# Mutations in a minibinder directed at a Vogesella OmpR/PhoB-type domain

The target was an OmpR/PhoB-type domain-containing protein from Vogesella, and the sequence used may represent a single domain of it.

Target sequence: MQSSLQVYPMSKRIQLSTQREVINPVSGARVKVSSNEYTLLRGITREGLQKEALIRLVWGGRWTLVSDSSYYNLLYRLRRNLAAIGIDNAVVTMPTYGVVLDCEVELVLSQPLPFSSQG

Starting minibinder, 91 residues: LKEKLKGLSPRGQRKELIKEFFKKNLMAHIKRGANILKRMIRYHKEELKSGKKSPEKVKKDFKESVKELKKFMRKAFKSAIEKFKKAMAAA

The two are predicted to dock like this:
């Protein structure tokens, strides 16, 4: 078994495609996410992100202009999208530190579909 | 790992694999928590040196962050233990 499969039974896992889809590999459910949500999921580490680092990652050079409401709205949307594919309680806020992700993110390449089985 | 499986029944082999997965998962959570705490300590020290907040406010913020990390870790351990117990019972 590969190492990623050894972790699978004991933790939540999601796949993130280059087409900004988040996939629950257990159910096959998927949801498209915004560019900001995609950027967050690509850049978050196993140790999470401090609030300022998260804002800098997502909003870049305009990070000093980002309101708390914009920050929390991004997290709300991400939580909502993850819940839509059956991944609950994955975005954990640590109020003065930032955010830790209680799931594994596996980056996957969008693969061309050489054959379509069903539309 | 393979030497632990020698001479075991199929049920015994399943139980040993479940134990190995639990140990790896638990150690992964411990390592992750230790790494997060290390970052929190670094951030705490940087805030103290910056002088932007009073030392009392920085200490209070650090205590809140550690408190939340402890809650996160307890939840992760409890979940891992519950999954382990269910897997062992089903083996």
């Amino acid at each position: 078994m590969q190492s990623s499969l050894q972790v699978y039974p004991m933790s939540k896992r999601i796949q993130l495609s280059t087409q900004r889809e988040v996939i629950n590999p257990v159910s096959g459910a998927r949801v498209k996410v915004s560019s900001n949500e995609y950027t967050l999921l690509r850049g978050i580490t196993r140790e999470g992100l401090q609030k300022e680092a998260l804002i800098r990652l997502v909003w870049g050079g305009r990070w000093t202009l980002v309101s708390d409401s914009s920050y929390y709205n991004l997290l709300y949307r991400l939580r909502r999208n993850l819940a839509a594919i059956g991944i609950d309680n994955a975005v954990v806020t640590m109020p003065t530190y930032g955010v830790v992700l209680d799931c594994e993110v596996e980056l996957v390449l969008s693969q061309p579909l050489p054959f379509s089985s069903q539309g | 790992l393979k030497e632990k499986l020698k001479g075991l029944s199929p049920r015994g082999q399943r139980k040993e694999l479940i134990k190995e997965f639990f140990k790896k998962n638990l150690m992964a959570h411990i390592k992750r928590g230790a790494n997060i705490l290390k970052r929190m300590i670094r951030y705490h020290k940087e805030e103290l040196k910056s002088g932007k907040k009073s030392p009392e406010k920085v200490k209070k913020d650090f205590k809140e962050s550690v408190k939340e990390l402890k809650k996160f870790m307890r939840k992760a351990f409890k979940s891992a233990i519950e999954k382990f117990k269910k897997a062992m019972a089903a083996a």

The site on the target combined a largely nonpolar strand surface (Val92, Met94, Tyr97 and Val100) with loops bearing Arg46, Glu47, Gln50, Pro95, Thr96 and Asp102. In the starting design, helix 1 of the binder lay against target Gln6, Arg46, Glu47, Gln50 and Tyr97, while helix 2 covered the surface around Met94, Pro95 and Thr96.

All structures and binding outcomes described here were predicted by computation, and none was measured in an experiment. Each mutant was made from, and compared with, the best design up to that point, termed the incumbent.

## 1. Y43H

Carrying Y43H, the binder formed a predicted interaction with the target that roughly matched that of the starting design. Tyr43, on binder helix 1, had rested against target Gln50. Histidine kept this contact and added a hydrogen bond to the same residue, which may have been worth little because water competes for such polar groups. The mutation was not retained.

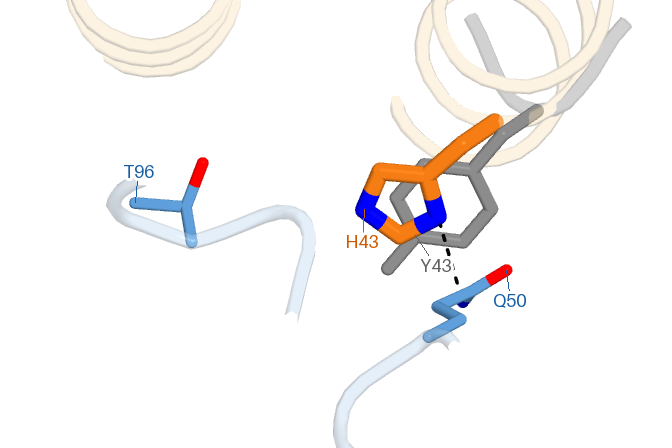
Y43H beside target Gln50 and Thr96, with the old side chain in gray, the new one in orange and target residues in blue. Throughout, dashed lines are the polar contacts of just the one model drawn; the text goes by what most predictions agree on, which may be fewer bonds.

## 2. N25F

Upon N25F, the complex was predicted to form more readily. Asn25 on binder helix 1 had only grazed target Met10, whereas phenylalanine packed against it. An aromatic ring is a good partner for the flexible, nonpolar methionine side chain, which plausibly explained the gain. Binder Leu17, Ile18 and Phe21 also came to rest on target Tyr8, although binder Ile36 parted from target Tyr97. This mutant became the incumbent.

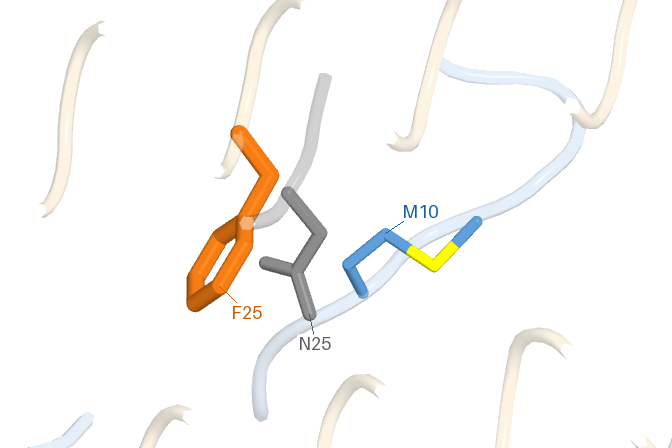
N25F shown with target Met10.

## 3. D61N

For D61N, predicted binding deteriorated relative to the incumbent. At this position on binder helix 2, aspartate and asparagine both lay against target Thr96, so the mutation removed a negative charge while preserving shape and contact. Farther away, binder Leu17 and Ile18 left target Tyr8, and binder Phe84 left target Met10. The charge may have helped to position the binder, but the local contact did not explain the decline. Asp61 was kept.

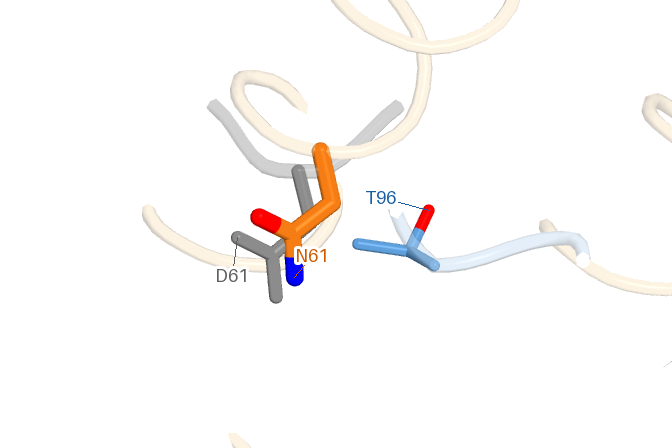
D61N shown with target Thr96.

## 4. Y43F and K86E

The Y43F/K86E mutant was predicted to bind the target about as well as the incumbent. Binder Phe43 met target Gln50 as tyrosine had, suggesting that the hydroxyl group was dispensable. Position 86 on helix 2 made no lasting contact with the target as either lysine or glutamate, so the charge reversal probably lay outside the interface. Neither mutation was carried forward.

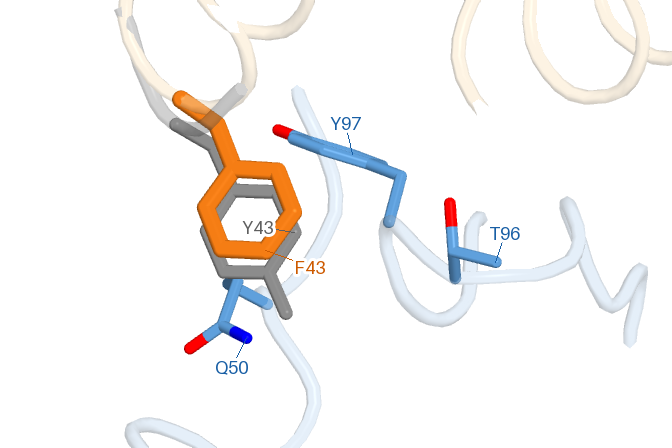
Y43F shown with target Gln50, Thr96 and Tyr97.

## 5. F22Q

With F22Q, the modelled interaction was far weaker than that of the incumbent. Phe22 on binder helix 1 had packed against target Met10, but glutamine found no stable partner. Binder Lys83 also lost Met10, and binder Leu17 and Ile18 lost target Tyr8. A polar amide was probably a poor substitute for the ring in the nonpolar cluster around the methionine. The mutant was discarded.

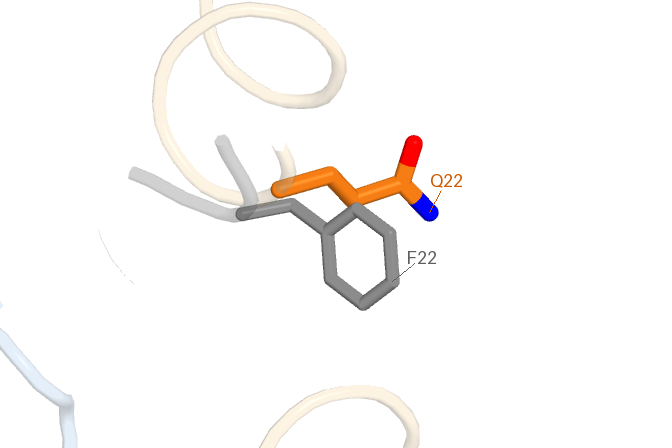
F22Q, with the old binder superimposed on the new pose and no target residue near enough to be drawn.

## 6. D61F and K83Q

Upon D61F and K83Q, both on helix 2, the complex was expected to form less readily. Binder Phe61 still lay against target Thr96. Binder Lys83 had packed against target Met10, whereas the shorter glutamine only brushed Pro9 and Met10. Contacts from binder Leu17 to target Tyr8 and from binder Phe84 to Met10 also disappeared. The result agreed with the earlier cost of replacing Asp61, although this pair alone could not show which mutation was responsible. Both were dropped.

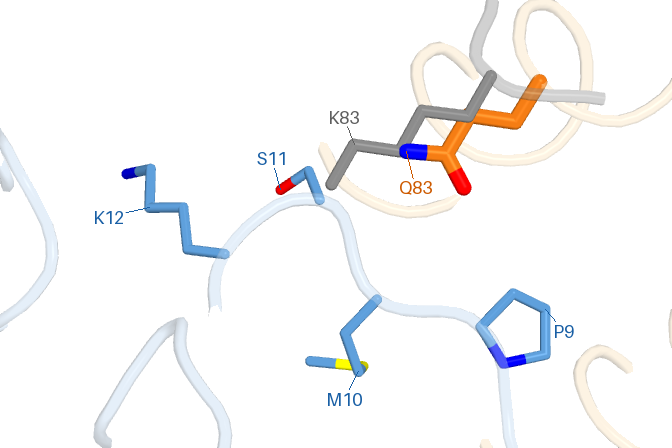
K83Q shown with target Pro9, Met10, Ser11 and Lys12.

## 7. F72K

For F72K, computed binding deteriorated sharply. Phe72 on binder helix 2 had sat against target Val92, Met94, Val100 and Asp102, and with lysine there the binder could no longer be placed reliably. The likely cause was the exchange of a broad hydrophobic ring for a charged group on a mostly nonpolar patch, a cost that the nearby aspartate apparently did not offset. The incumbent was unchanged.

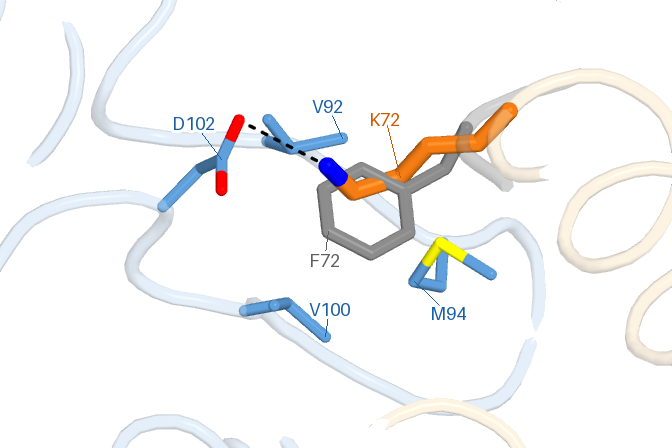
F72K shown with target Val92, Met94, Val100 and Asp102.

## 8. I18M

The I18M mutant was predicted to bind the target worse. Ile18 on binder helix 1 had packed against target Tyr8, which methionine scarcely reached. Binder Phe84 lost target Met10, and binder Lys75 came close to the similarly charged target Lys12. Since both residues are hydrophobic, the branched, less flexible shape of isoleucine seemed to matter. Ile18 was retained.

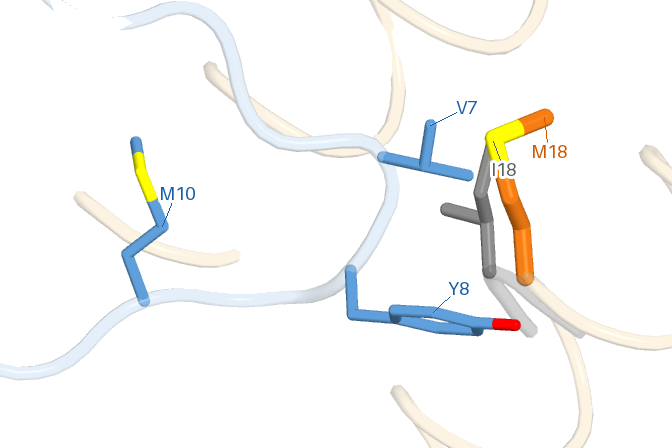
I18M shown with target Val7, Tyr8 and Met10.

## 9. F25E and M40Y

Carrying F25E and M40Y on helix 1, the binder had a far weaker predicted interaction than the incumbent. Binder Phe25 had covered target Met10, and binder Met40 had lain against target Met94 and Tyr97. The mutant gave no dependable bound arrangement. Glutamate may have been ill suited to the nonpolar methionine, and tyrosine may have crowded the strand surface, but the effects could not be separated. Neither mutation was kept.

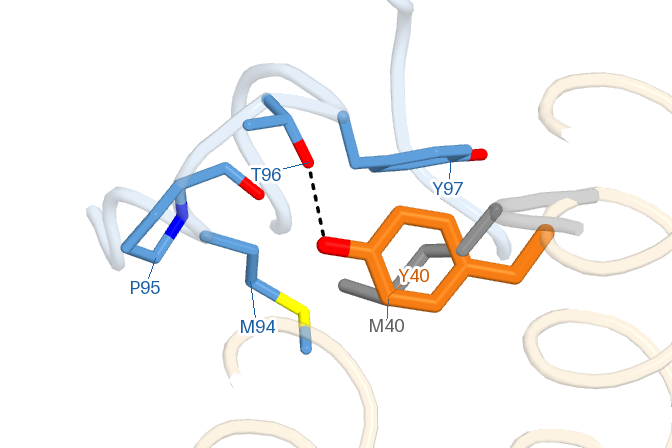
M40Y shown with target Met94, Pro95, Thr96 and Tyr97.

## 10. R32L and Y43H

Upon R32L and Y43H, the complex was predicted to form much less readily, and its geometry became uncertain. Arg32 on binder helix 1 had hydrogen-bonded to the backbone of target Arg46 and Leu101, and had packed against Arg46 despite their like charges. A leucine side chain cannot donate such bonds. Because Y43H, facing target Gln50, had been neutral by itself in the starting design, the loss of arginine was the more probable cause. The pair was rejected.

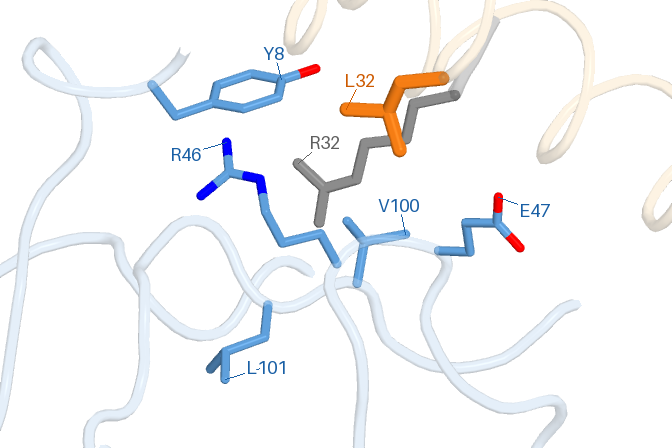
R32L shown with target Tyr8, Arg46, Glu47, Val100 and Leu101.

## 11. E64K

For E64K, predicted binding remained essentially unchanged. Glutamate and lysine at this position on binder helix 2 both leaned on target Pro95. Proline is uncharged, so the contact probably relied on the aliphatic stretch common to both side chains. Glu64 stayed in the incumbent.

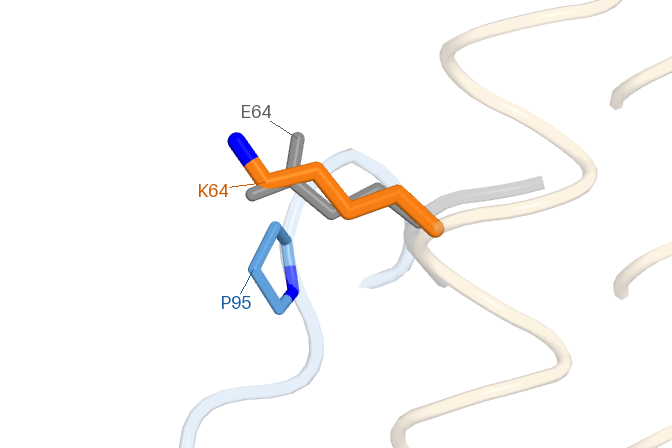
E64K shown with target Pro95.

## 12. I36L and K83E

The I36L/K83E mutant was computed to bind the target far worse. Ile36 on binder helix 1 had fitted against target Glu47 and Val100, and Lys83 on helix 2 against target Met10. The mutant's placement was too uncertain for new contacts to be assigned. Either the altered branching at position 36 or the charge reversal at position 83 could have disturbed the fit, and this comparison did not distinguish them. Both mutations were set aside.

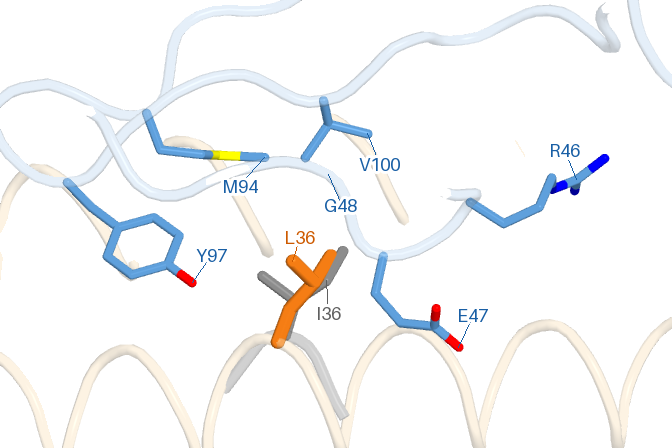
I36L shown with target Arg46, Glu47, Gly48, Met94, Tyr97 and Val100.

## 13. Y43L

With Y43L, the modelled interaction was comparable to that of the incumbent. Binder Tyr43 had packed against target Gln50, whereas leucine only skimmed Gln50, Thr96 and Tyr97. Binder Ile36 regained target Tyr97, while binder Leu17, Ile18 and Phe21 lost target Tyr8. Position 43 again appeared tolerant, and losing the Tyr8 contacts evidently did not always carry a net penalty. The mutation was not adopted.

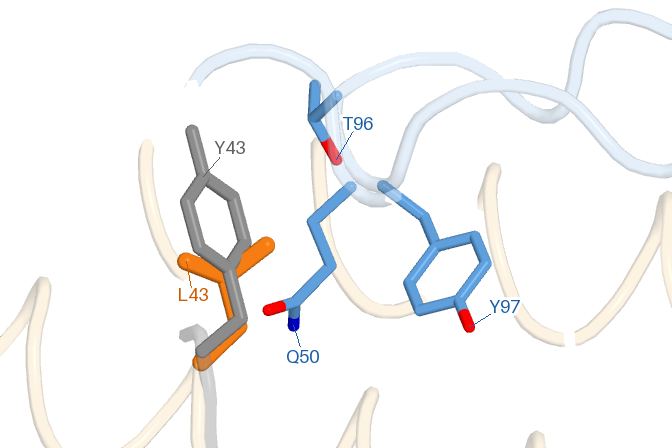
Y43L shown with target Gln50, Thr96 and Tyr97.

## 14. F72Y

Upon F72Y, the complex was predicted to form less readily. Binder Tyr72 preserved the packing against target Val92, Met94, Val100 and Asp102 and added a hydrogen bond to Asp102, while binder Leu17 and Ile18 left target Tyr8. The new bond may not have repaid the cost of removing water from the hydroxyl and accommodating it. Together with F72K, this pointed to a preference for a wholly nonpolar side chain. Phe72 was kept.

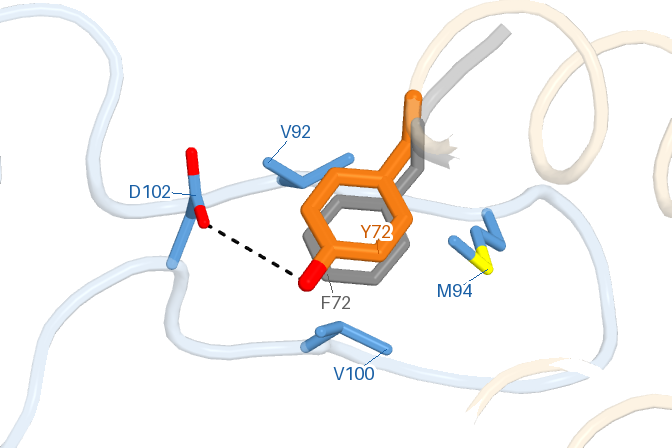
F72Y shown with target Val92, Met94, Val100 and Asp102.

## 15. I18F

For I18F, expected binding deteriorated greatly relative to the incumbent. Binder Ile18 had rested on target Tyr8, but phenylalanine made no persistent contact. Binder Leu17 also lost Tyr8, and binder Phe22 and Phe84 lost target Met10. As with I18M, hydrophobicity alone was insufficient, and the bulky ring may have displaced this part of the binder from the target loop. The mutant was discarded.

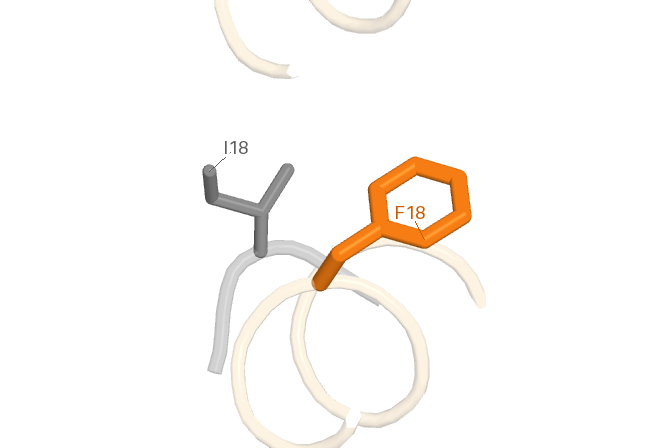
I18F, with the old binder overlaid on the new pose and no target residue close enough to appear.

## 16. F21A and E68A

The F21A/E68A mutant was predicted to bind the target better. Phe21 on binder helix 1 had contacted target Gln6 and Tyr8, whereas Ala21 packed against Ser4, Leu5 and Tyr8 and hydrogen-bonded to Ser4 through its backbone. On helix 2, Glu68 had touched target Met94 and Pro95, and Ala68 kept only Met94.

Elsewhere, binder Lys24 reached target Leu5, binder Ile36 regained target Tyr97, and a hydrogen bond joined the backbones of binder Ser65 and target Pro95. Smaller side chains may have let both helices settle closer, although neither mutation could be credited separately. The mutant, still carrying N25F, became the incumbent.

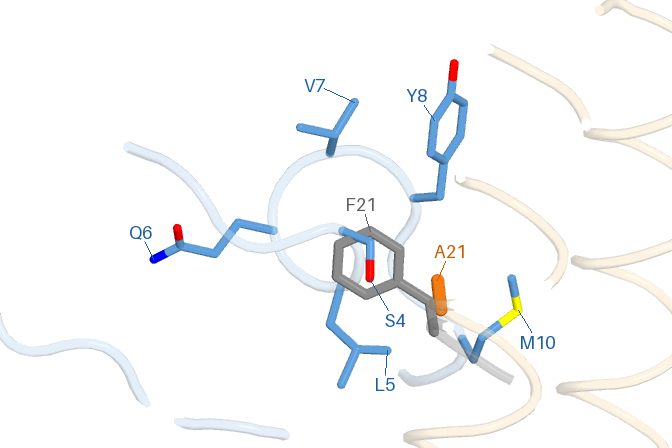
F21A shown with target Ser4, Leu5, Gln6, Val7, Tyr8 and Met10.

## 17. A21H

Carrying A21H, the binder formed a weaker predicted interaction than the new incumbent. Histidine still touched target Ser4 and Tyr8, but lacked alanine's contact with Leu5 and its backbone hydrogen bond to Ser4. Binder Lys24 left Leu5, and binder Ser65 lost hydrogen bonds to the backbone of target Pro95 and Thr96. This supported the inference that a ring at position 21, whether histidine or phenylalanine, hindered close approach. Ala21 was retained.

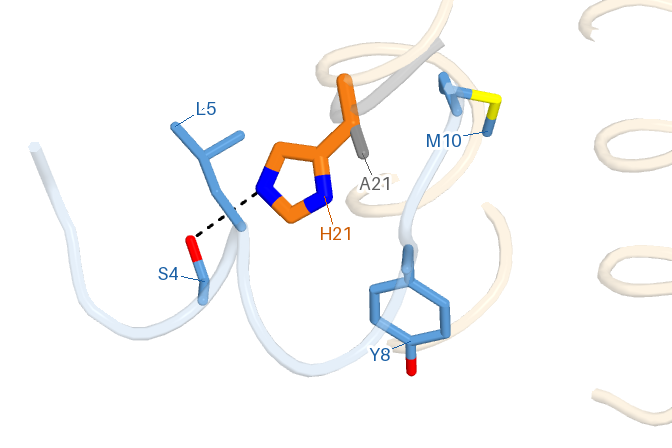
A21H shown with target Ser4, Leu5, Tyr8 and Met10.

## 18. K83E

Upon K83E, the complex was predicted to form about as readily. Lys83 on binder helix 2 had lain against target Met10 and Ser11, and glutamate maintained the Met10 contact. A positive charge therefore seemed unnecessary here. This made I36L the likelier source of the loss in mutant 12, although that pair had been tested on an earlier incumbent. K83E was not carried forward.

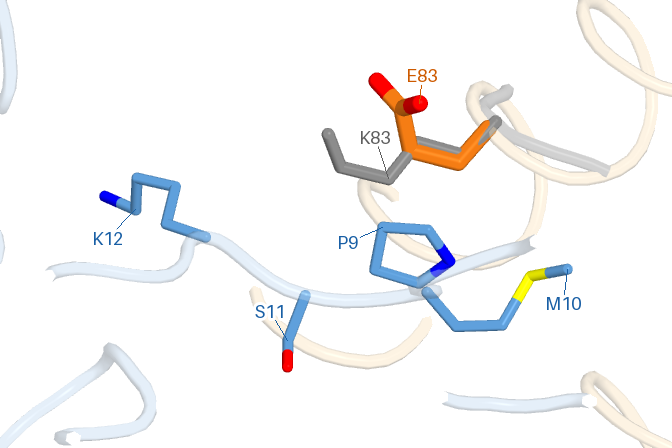
K83E shown with target Pro9, Met10, Ser11 and Lys12.

## The final design

The best design was mutant 16, which differed from the start by F21A, N25F and E68A and was predicted to bind far better, with a confidently modelled interface.

Final sequence: LKEKLKGLSPRGQRKELIKEAFKKFLMAHIKRGANILKRMIRYHKEELKSGKKSPEKVKKDFKESVKALKKFMRKAFKSAIEKFKKAMAAA

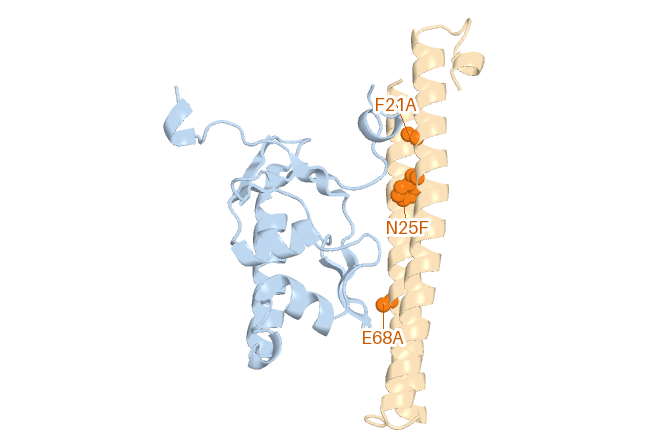
The whole final complex, with the target in pale blue, the binder in pale orange and the side chains changed by F21A, N25F and E68A as orange spheres.

## What the target wants from a binder

The predictions favored nonpolar cover for two regions of the target. Around target Met10, they favored phenylalanine at binder positions 22 and 25, accompanied by Ala80, Lys83 and Phe84. On target Val92, Met94 and Val100, they favored binder Phe72. Between these regions, binder Arg32 supplied hydrogen bonds to the target backbone and appeared worth preserving. Binder Asn35 and Arg39 engaged target Glu47 through a hydrogen bond and a salt bridge, respectively, although neither was varied.

Shape also counted. The predictions favored isoleucine at binder position 18, facing target Tyr8, aspartate at 61, facing Thr96, and alanine at 21, facing Ser4 and Leu5. Support for binder Ile36, Met40 and Ala68 was less direct, since these positions changed only in double mutants. Positions 43, 64, 83 and 86 accepted substitutions without a clear gain.

The changes to avoid, according to the predictions, were polar or charged side chains at binder positions 22, 25 and 72, rings at 18 and 21, and probably the loss of Arg32. An added hydrogen bond was not sufficient in itself, and the predicted gains came with better nonpolar packing and, apparently, room for the helices to lie close to the target.